# Mutating a nanobody against an actinomycete cysteine dioxygenase

The target is cysteine dioxygenase type I from Actinomycetes, possibly a single domain of it: MSITFTHRRGIRPVTGLAALARRYAENLSIAPHFNAESRWYARIGGDSTHEAWLLTWLPGQATDLHDHGGSAGAFLVGGGVLTEQVVRRGATLVDTAFVEGQVRSFGRRHVHRIVNSGTAPAISLHVYAPALREMTRYRVDDGGLRVAAVETAGVDW

The starting binder is a nanobody (VHH): EVQLVESGGGLVEAGGSLRLSCVASGLTPSKYLMAWFRQVPGQEREFVSHISTIIRFAYYADSVKGRFTISRDNAKNAMYLQMNELKPDDTAVYYCAAGKKSSSNYVLVEDMDFWGQGTQVTVSS

Computed backbone of the complex, before any changes:
């Protein structure tokens, strides 16, 4: 038995977010900037269905562990290397590195942390559908995943 | 098979300029990173510069930042290094290199699978 999720009748393929990220990269009109105090980010586009952001990461810069408030997304690495950490059973983090030209798509309930664990600056382009409205930040402790904060678009970013 | 051919080296006085070229063949850009390295006799090869074609952003070693400019012509599969304000410390053999993109840091010599023959740059004081 083979189960395929590539296409349903009347439903467009989910591959649109990765392609959308690449299209934004091809049409990028601003230069990335780097900030020694924190990650740098800028909104580079969007409409009623999505938004797009350019982010930079000096070595050691990272997010907290977070979700996307019900939005699906993708990130494309434009330069350098980024490590994505995903929570597994028993609150164990599993690391995956993404290099220049690679894209990572994820669903509406995805929880991850992103960090520049390398020695060179990194640059990434992120798309979200729908546009981010909330993000929940998490901490991992002995008992598992705990809510640390809920952040709201327009207030916290 | 990937082949890299450098050109443009030579002898120049301090404060002068040179332009290096690297033409690649057998290279699929989505699978390979290209970069410039240099080597002084008796020392290890060191990173000089890389340009990303994803977002058209250039990376430079601190020692050359502001003086060197990397560029790329995707149609010709060529990479260039404009070297201005040359100093005696820039004297080295300059190498074009290509490596498969991986989870390793992109600036490491160990990540490069292919190397050109090198072109000598000599800066007199």
């Amino acid at each position: 038995m083979s189960i395929t999720f590539t296409h349903r009748r009347g439903i467009r393929p989910v591959t649109g977010l990765a392609a959308l990220a690449r299209r934004y990269a091809e049409n990028l009109s601003i230069a990335p900037h780097f900030n020694a105090e924190s990650r740098w980010y800028a909104r580079i586009g969007g409409d009623s269905t999505h938004e797009a952001w350019l982010l930079t990461w000096l070595p050691g810069q990272a997010t907290d562990l977070h979700d996307h408030g019900g939005s699906a997304g993708a990130f494309l690495v434009g330069g350098g290397v980024l490590t994505e950490q995903v929570v597994r059973r028993g609150a164990t983090l599993v690391d995956t590195a993404f290099v220049e030209g690679q894209v990572r798509s994820f669903g509406r309930r995805h929880v991850h942390r992103i960090v520049n664990s390398g020695t060179a600056p990194a640059i990434s382009l992120h798309v979200y559908a729908p546009a981010l409205r909330e993000m929940t930040r998490y901490r991992v402790d002995d008992g598992g995943l705990r809510v640390a904060a809920v952040e709201t678009a327009g207030v916290d970013w | 098979e990937v082949q890299l051919v450098e050109s443009g080296g030579g002898l120049v006085e301090a404060g002068g300029s040179l332009r290096l070229s690297c033409v690649a063949s057998g290279l699929t850009p989505s699978k390979y990173l290209m970069a410039w390295f240099r080597q002084v006799p008796g020392q290890e090869r060191e990173f000089v510069s890389h340009i990303s074609t994803i977002i058209r952003f250039a990376y430079y070693a601190d020692s050359v930042k502001g003086r060197f400019t990397i560029s790329r012509d995707n149609a010709k599969n060529a990479m260039y290094l404009q070297m201005n304000e040359l100093k005696p410390d820039d004297t080295a053999v300059y190498y074009c290199a290509a490596g498969k993109k991986s989870s390793s840091n992109y600036v490491l010599v160990e990540d490069m699978d292919f190397w050109g023959q090198g072109t000598q740059v000599t800066v007199s004081s």

Residues are numbered sequentially along each chain, not by an antibody scheme. All structures and binding effects described here are inferred by computation, and none has been measured.

The site on the target combines strand residues, including Leu76, Gly78, Gly79, Gly101 and Ile123, with loop residues, including Leu28, Pro32, Phe34, Gly80, Glu100, Ala120 and Pro121. It offers nonpolar side chains, accessible backbone around the glycines, and the negative charge of Glu100.

The nanobody meets this surface mainly through its CDR2 loop. Its His50 and Ser52 hydrogen-bond to Glu100, while Ile54, Ile55, Phe57 and Tyr59 lie against the glycines and nonpolar residues. From CDR3, Tyr106 rests on the target's Ala120. Each variant is made from the running best, initially the starting design, and compared with it.

1. Y59E replaces the binder's Tyr59, which lies against the target's Gly79 and Pro121 and hydrogen-bonds to the backbone of Gly80 and Pro121. Given Y59E, the model would expect greatly diminished binding, and the mutation is dropped. The variant has no reliable modelled pose, so its contacts cannot be read. Glutamate probably lacks both the flat surface and the hydrogen-bond donor that tyrosine brings to this uncharged patch.

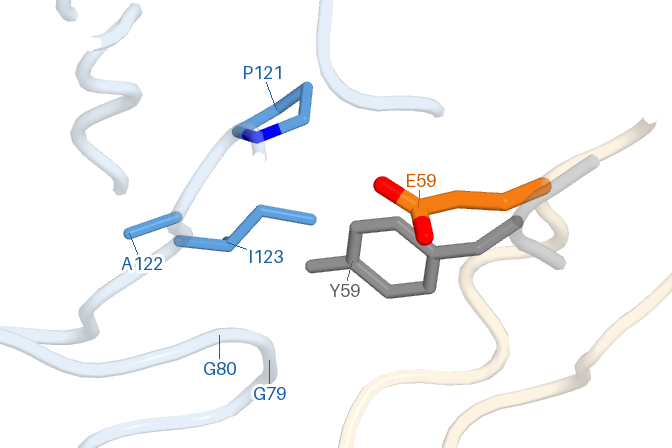
Y59E beside the target's Gly79, Gly80 and Pro121, with the old side chain in gray, the new one in orange and target residues in blue. Dashes in these pictures mark polar contacts in a single prediction; some don't hold up in repeat predictions, and the text doesn't count them.

2. K101H changes a CDR3 lysine that only grazes the target's Val99, Glu100 and Gly101. Predicted affinity after K101H is improved, and this variant becomes the running best. The binder's His101 settles against Val99 and Glu100 and hydrogen-bonds to the Glu100 backbone. A compact ring that can both pack and hydrogen-bond seems to suit this spot better than a long, flexible cation, even with an acid nearby.

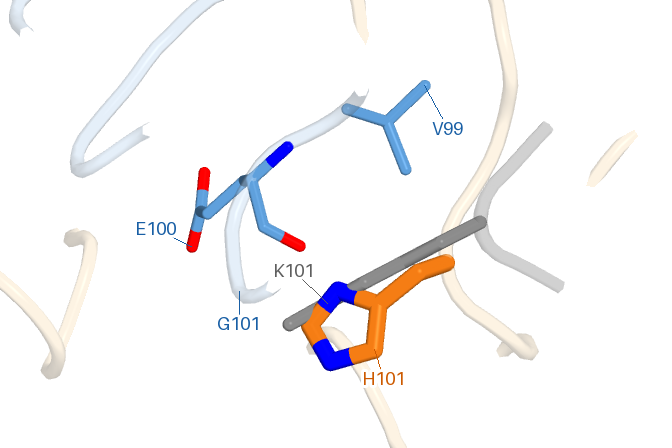
K101H with the target's Val99, Glu100 and Gly101.

3. Y59H alters the binder's Tyr59, which in the running best covers the target's Ala120 as well as Gly79 and Pro121 and keeps its backbone hydrogen bonds. The computed binding call for Y59H is a large loss, so tyrosine stays. No dependable pose emerges. Histidine is aromatic and polar but shorter, so it may be unable to reach the backbone groups that tyrosine does.

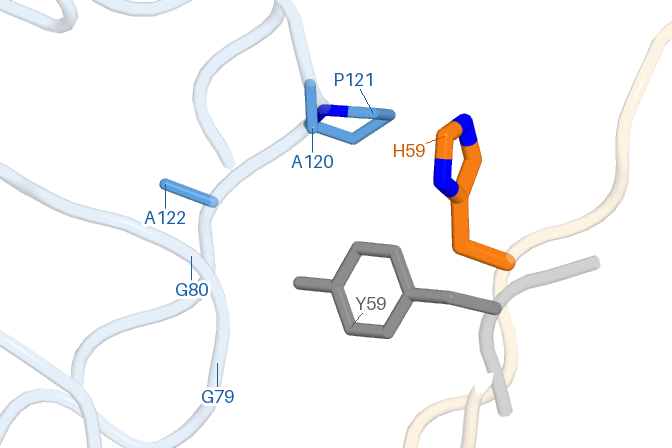
Y59H with the target's Gly79, Gly80, Ala120 and Pro121.

4. F57Y/Y59T changes both Tyr59 and its CDR2 neighbour Phe57, which sits against the target's Pro32, Phe34 and Ile123. The F57Y/Y59T variant is predicted to bind far less strongly and is set aside. The model cannot place it with confidence. A new hydroxyl may be unwelcome in the nonpolar surroundings of position 57, but losing Tyr59 could explain the result by itself.

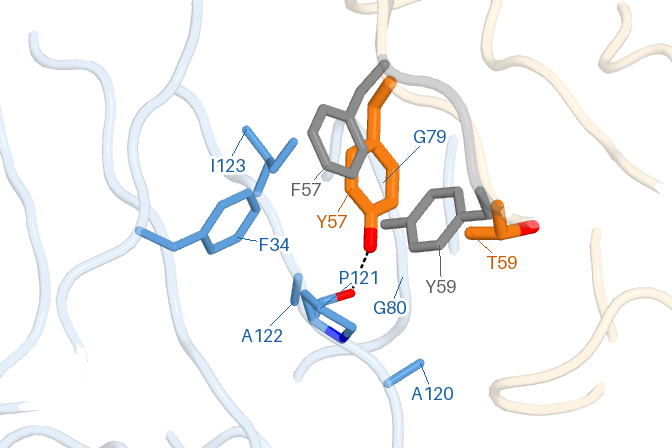
F57Y/Y59T with the target's Phe34, Gly79, Gly80, Pro121 and Ile123.

5. H50K replaces the CDR2 histidine that touches and hydrogen-bonds to the target's Glu100. As a result of H50K, predicted affinity decreases sharply, and His50 is retained. Lys50 does form a salt bridge with Glu100, so the contacts do not readily explain the loss. Possibly the ion pair fails to repay the cost of stripping water from a lysine and giving up the ring's packing.

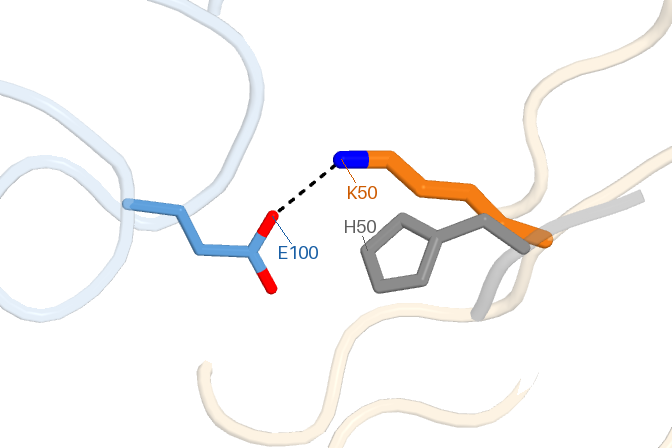
H50K with the target's Glu100.

6. S52L substitutes the binder's Ser52, which hydrogen-bonds to the target's Gly78 backbone and to Glu100, while also lying against the latter. Should the binder carry S52L, its affinity is expected to fall steeply, so the running best stands. The variant has no trustworthy pose. Leucine has no hydroxyl to make those bonds and is probably too bulky for a position so close to the target's backbone.

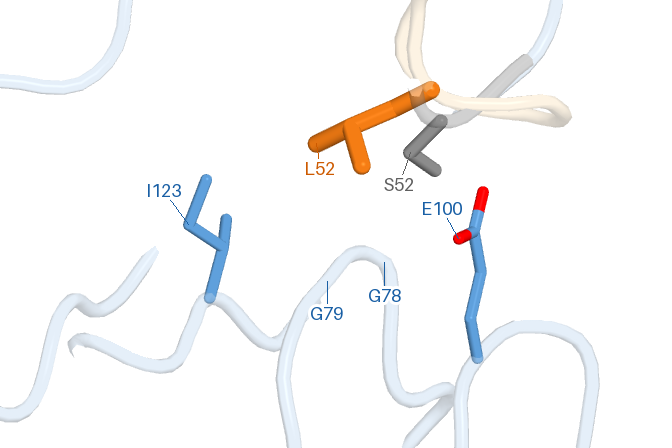
S52L with the target's Gly78, Gly79 and Glu100.

7. Y59P puts proline in place of the binder tyrosine that spans the target's Gly79, Gly80 and Pro121. Given Y59P, the model would expect much weaker binding, and the mutation is discarded. Its placement on the target is uncertain. Proline removes the aromatic ring and the hydroxyl, and it may also distort the nanobody's own backbone.

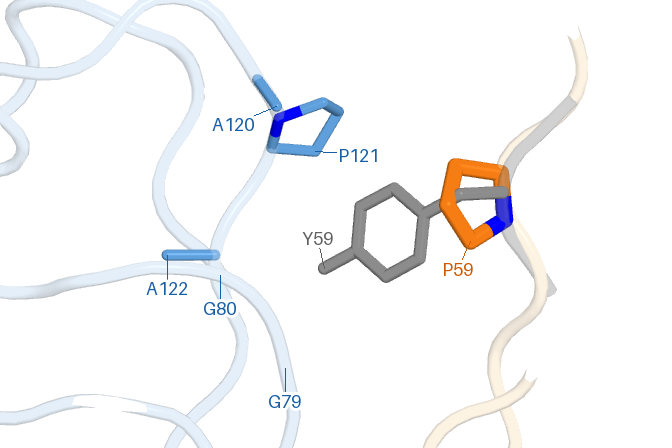
Y59P laid onto the earlier design's pose, with the target's Gly79, Gly80, Ala120 and Pro121.

8. S103T adds a methyl group to a CDR3 serine that lightly brushes the target's Val81 and Val99. Predicted affinity after S103T is reduced, so serine remains. Thr103 brushes only Val99 and gains no packing. Such faint contacts explain little, though a branched side chain may restrict the shape of the loop.

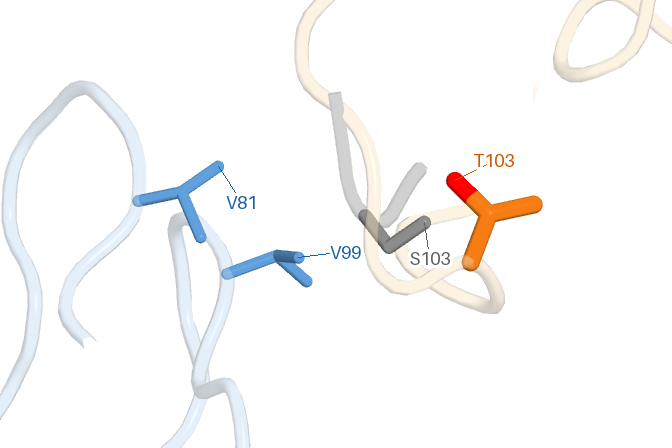
S103T with the target's Val81 and Val99.

9. T53K/N105Y changes two binder residues at the margin of the interface: Thr53 in CDR2 is just in reach of the target's Glu100, and Asn105 in CDR3 skims Val81 and Thr119. The computed call for T53K/N105Y is a large loss of binding, and neither mutation is kept. With no reliable pose and neither mutation tried alone, the cause stays open. Light contact evidently does not guarantee that residues are free to change.

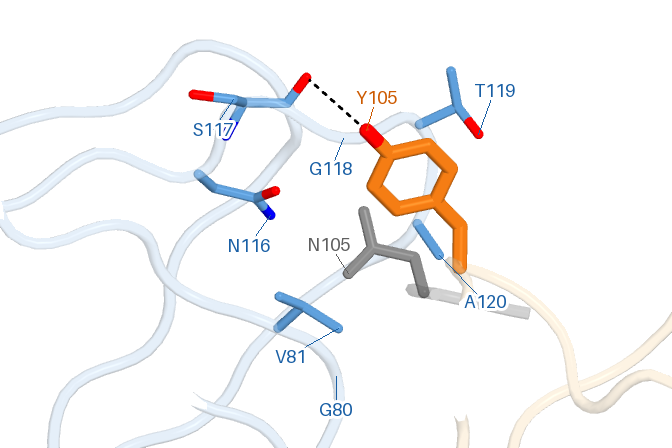
N105Y with the target's Gly80, Val81, Thr119 and Ala120.

10. Y106R replaces the CDR3 tyrosine that rests on the target's Ala120. The Y106R variant is predicted to bind less strongly, so Tyr106 stays. Arg106 loses the packing on Ala120 and makes only glancing contact with Thr119. A ring probably covers this small nonpolar surface better than a charged chain that finds no acidic partner.

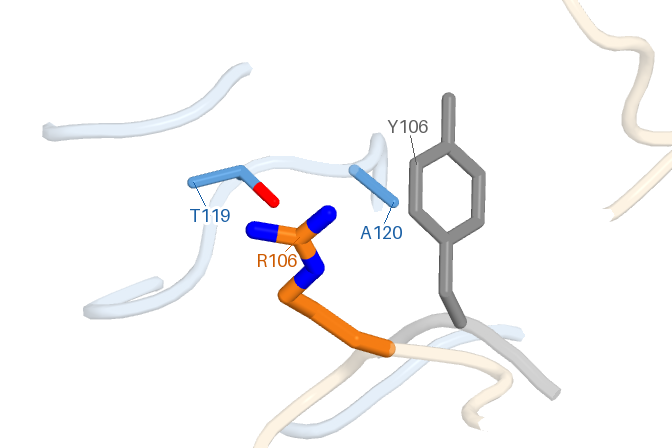
Y106R with the target's Thr119 and Ala120.

11. Y59A trims the binder's Tyr59 to a methyl group, removing the ring that covers the target's Gly79, Ala120 and Pro121. As a result of Y59A, modelled affinity drops steeply, and the variant is rejected. No convincing pose is found. Alanine adds neither charge nor bulk, which suggests that the losses at this position come from missing what tyrosine supplies.

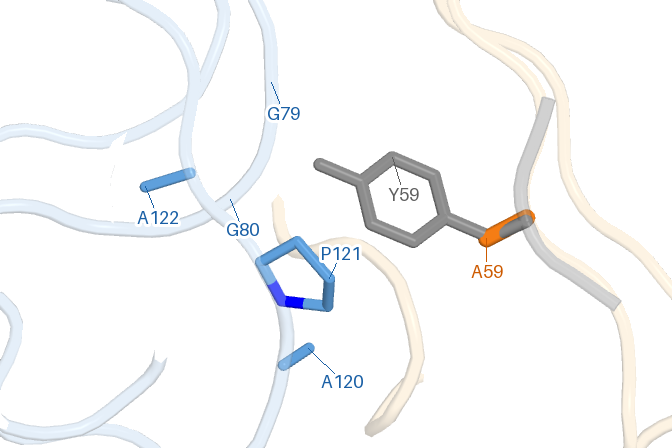
Y59A laid onto the earlier design's pose, with the target's Gly79, Gly80, Ala120 and Pro121.

12. S52K/Y59T changes the binder serine that bonds to the target's Gly78 and Glu100, together with the tyrosine that bonds to Gly80 and Pro121. Should the binder carry S52K/Y59T, its affinity is expected to fall a long way, so both original residues stay. The model settles on no firm pose. Lysine could in principle pair with Glu100 but may be too long for the space serine occupies, and its effect cannot be separated from the loss of Tyr59.

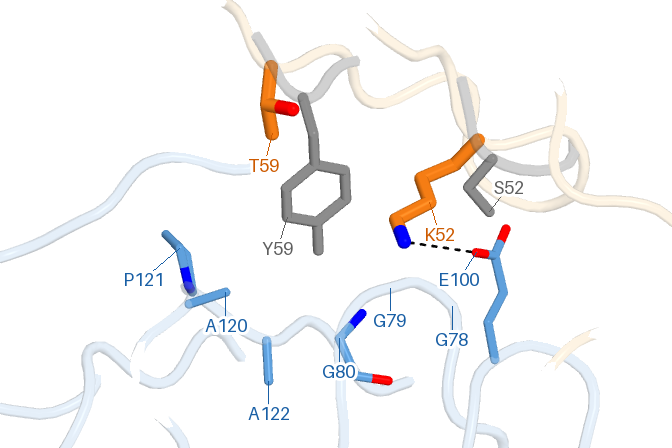
S52K/Y59T with the target's Gly78, Gly80, Glu100 and Pro121.

13. Y59T/S104L combines a change at the binder's Tyr59, over the target's Gly79 and Pro121, with one at Ser104, a CDR3 residue that hardly meets Val81. Given Y59T/S104L, the model would expect severely diminished binding, and the running best is unchanged. The pose is again unreliable. Threonine keeps a hydroxyl but holds it much closer to the backbone than tyrosine does. That is a plausible cause, so the variant says little about leucine at position 104.

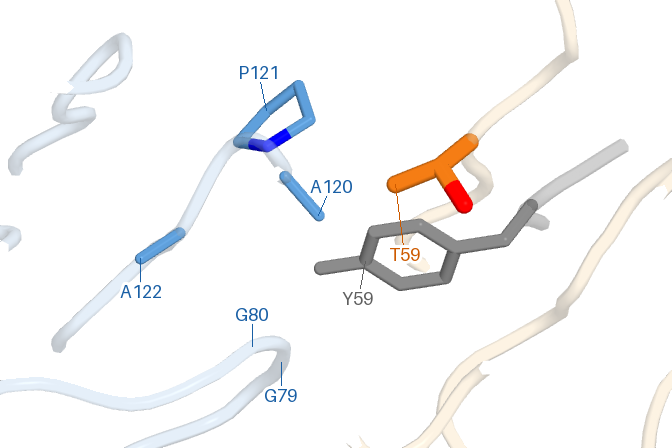
Y59T with the target's Gly79, Gly80, Ala120 and Pro121.

14. T53W places a large aromatic side chain at the binder's Thr53, which has only marginal contact with the target's Glu100. Predicted affinity after T53W is reduced, and the mutation is not carried forward. Trp53 makes a backbone hydrogen bond to Glu100, but its ring finds no packing on the target. The contacts do not account for the loss, although the added bulk may sit awkwardly in CDR2.

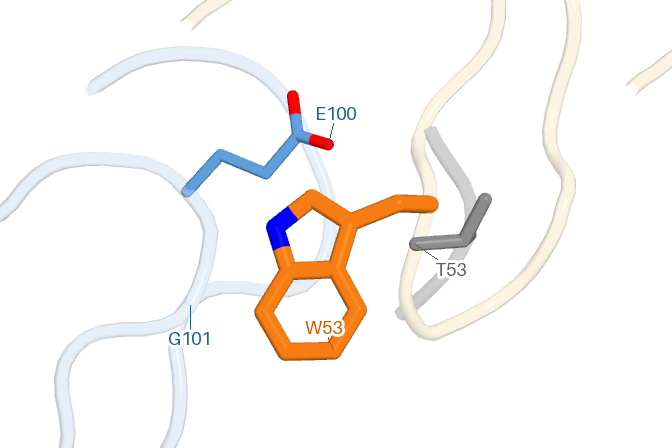
T53W with the target's Glu100 and Gly101.

15. S104P/V107L changes two CDR3 residues: Ser104, which grazes the target's Val81, and Val107, which has no lasting contact with the target. The computed binding call for S104P/V107L is a gain, and it becomes the running best, with His101 retained. Pro104 only brushes the target's Val81, Ala97 and Gly118, and Leu107 still makes no steady contact. However, the binder's Tyr106 gains a hydrogen bond to the target's Gly80 backbone. The benefit therefore looks indirect, perhaps from a stiffer or better-positioned loop, and neither mutation can be credited alone.

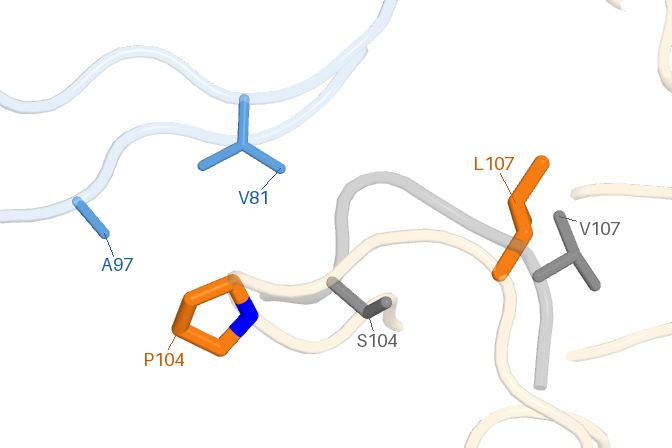
S104P/V107L with the target's Val81 and Ala97.

16. F57L/Y59L swaps two CDR2 aromatics for leucine: Phe57, against the target's Pro32, Phe34 and Ile123, and Tyr59, against Gly79, Ala120 and Pro121. The F57L/Y59L variant is predicted to bind much less strongly and is dropped. It cannot be placed reliably. Leucine is nonpolar but lacks a flat face and cannot hydrogen-bond through its side chain. Since Tyr59 is lost too, the tolerance of position 57 remains unknown.

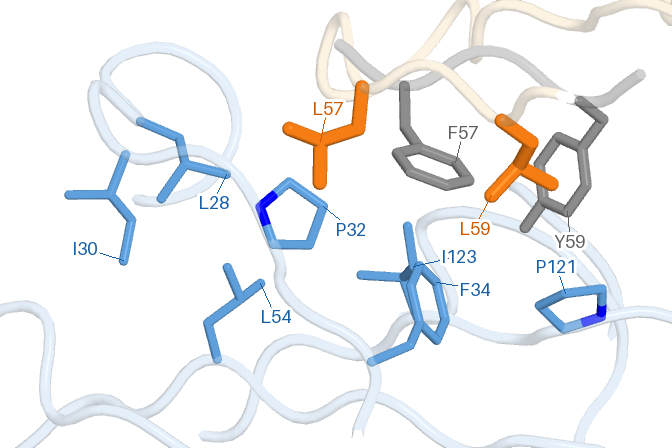
F57L/Y59L with the target's Leu28, Pro32, Phe34, Pro121 and Ile123.

17. T53R introduces arginine at the binder's Thr53, on the fringe of the target's Glu100. As a result of T53R, predicted affinity increases, and the variant becomes the running best. Arg53 makes a backbone hydrogen bond to Glu100 and lies near the target's Arg22, a pairing of like charges that would normally be unfavorable. The binder's Ile54 moves its packing from Leu76 and Gly78 to the helical Ala25 and Glu26, and Ser52 lies against Glu100 but no longer hydrogen-bonds to it. Trp53 made a backbone bond to Glu100 too, so that is unlikely to explain the gain by itself. The repositioning of CDR2 may matter more, and the earlier variant containing Lys53 lends no support to positive charge as the reason.

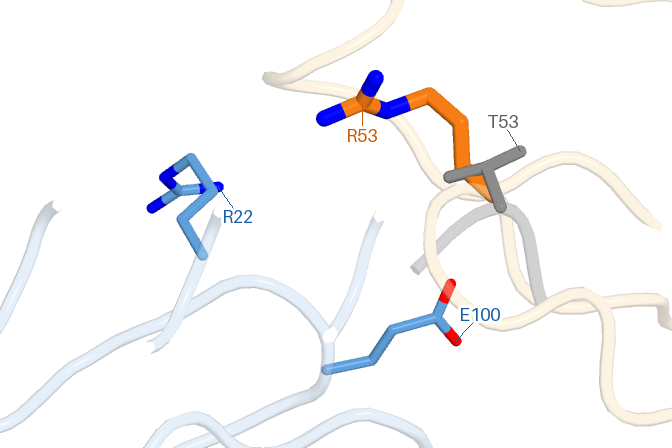
T53R with the target's Arg22 and Glu100.

The best design overall carries T53R/K101H/S104P/V107L. It has a confidently modelled interface and is predicted to bind far better than the starting nanobody.

Its sequence is: EVQLVESGGGLVEAGGSLRLSCVASGLTPSKYLMAWFRQVPGQEREFVSHISRIIRFAYYADSVKGRFTISRDNAKNAMYLQMNELKPDDTAVYYCAAGKHSSPNYLLVEDMDFWGQGTQVTVSS

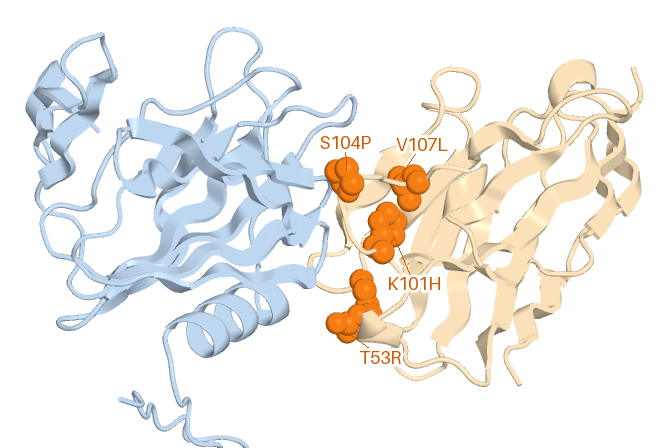
The final complex, with the target in pale blue, the binder in pale orange and side chains that differ from the start as orange spheres.

The predictions favor a binder that keeps its CDR2 core. Position 59 appears to need tyrosine, lying over the target's Gly79 and Pro121 and bonding to the backbone of Gly80 and Pro121; every variant lacking it is predicted to bind far worse. The target's Glu100 is best served by histidine at binder position 50, with a small serine at 52 that also bonds to the Gly78 backbone. The binder's Ile54, Ile55 and Phe57 cover the target's Ala25, Leu28, Pro32, Phe34 and Ile123. Nonpolar side chains suit that surface, although none of these positions is tested alone.

The predicted gains come from the edges of this core: arginine at 53, histidine at 101 against the target's Val99, and proline at 104 together with leucine at 107. In CDR3 the predictions also favor keeping Ser103, which in the final model bonds to the target's Gln102 and the Ala97 backbone, and Tyr106, which packs on Gly80, Val81 and Ala120 and bonds to Glu100 and the Gly80 backbone. They argue against replacing Tyr59, enlarging Ser52, branching at 103, tryptophan at 53, arginine at 106, and lysine at 50, even though it pairs with Glu100.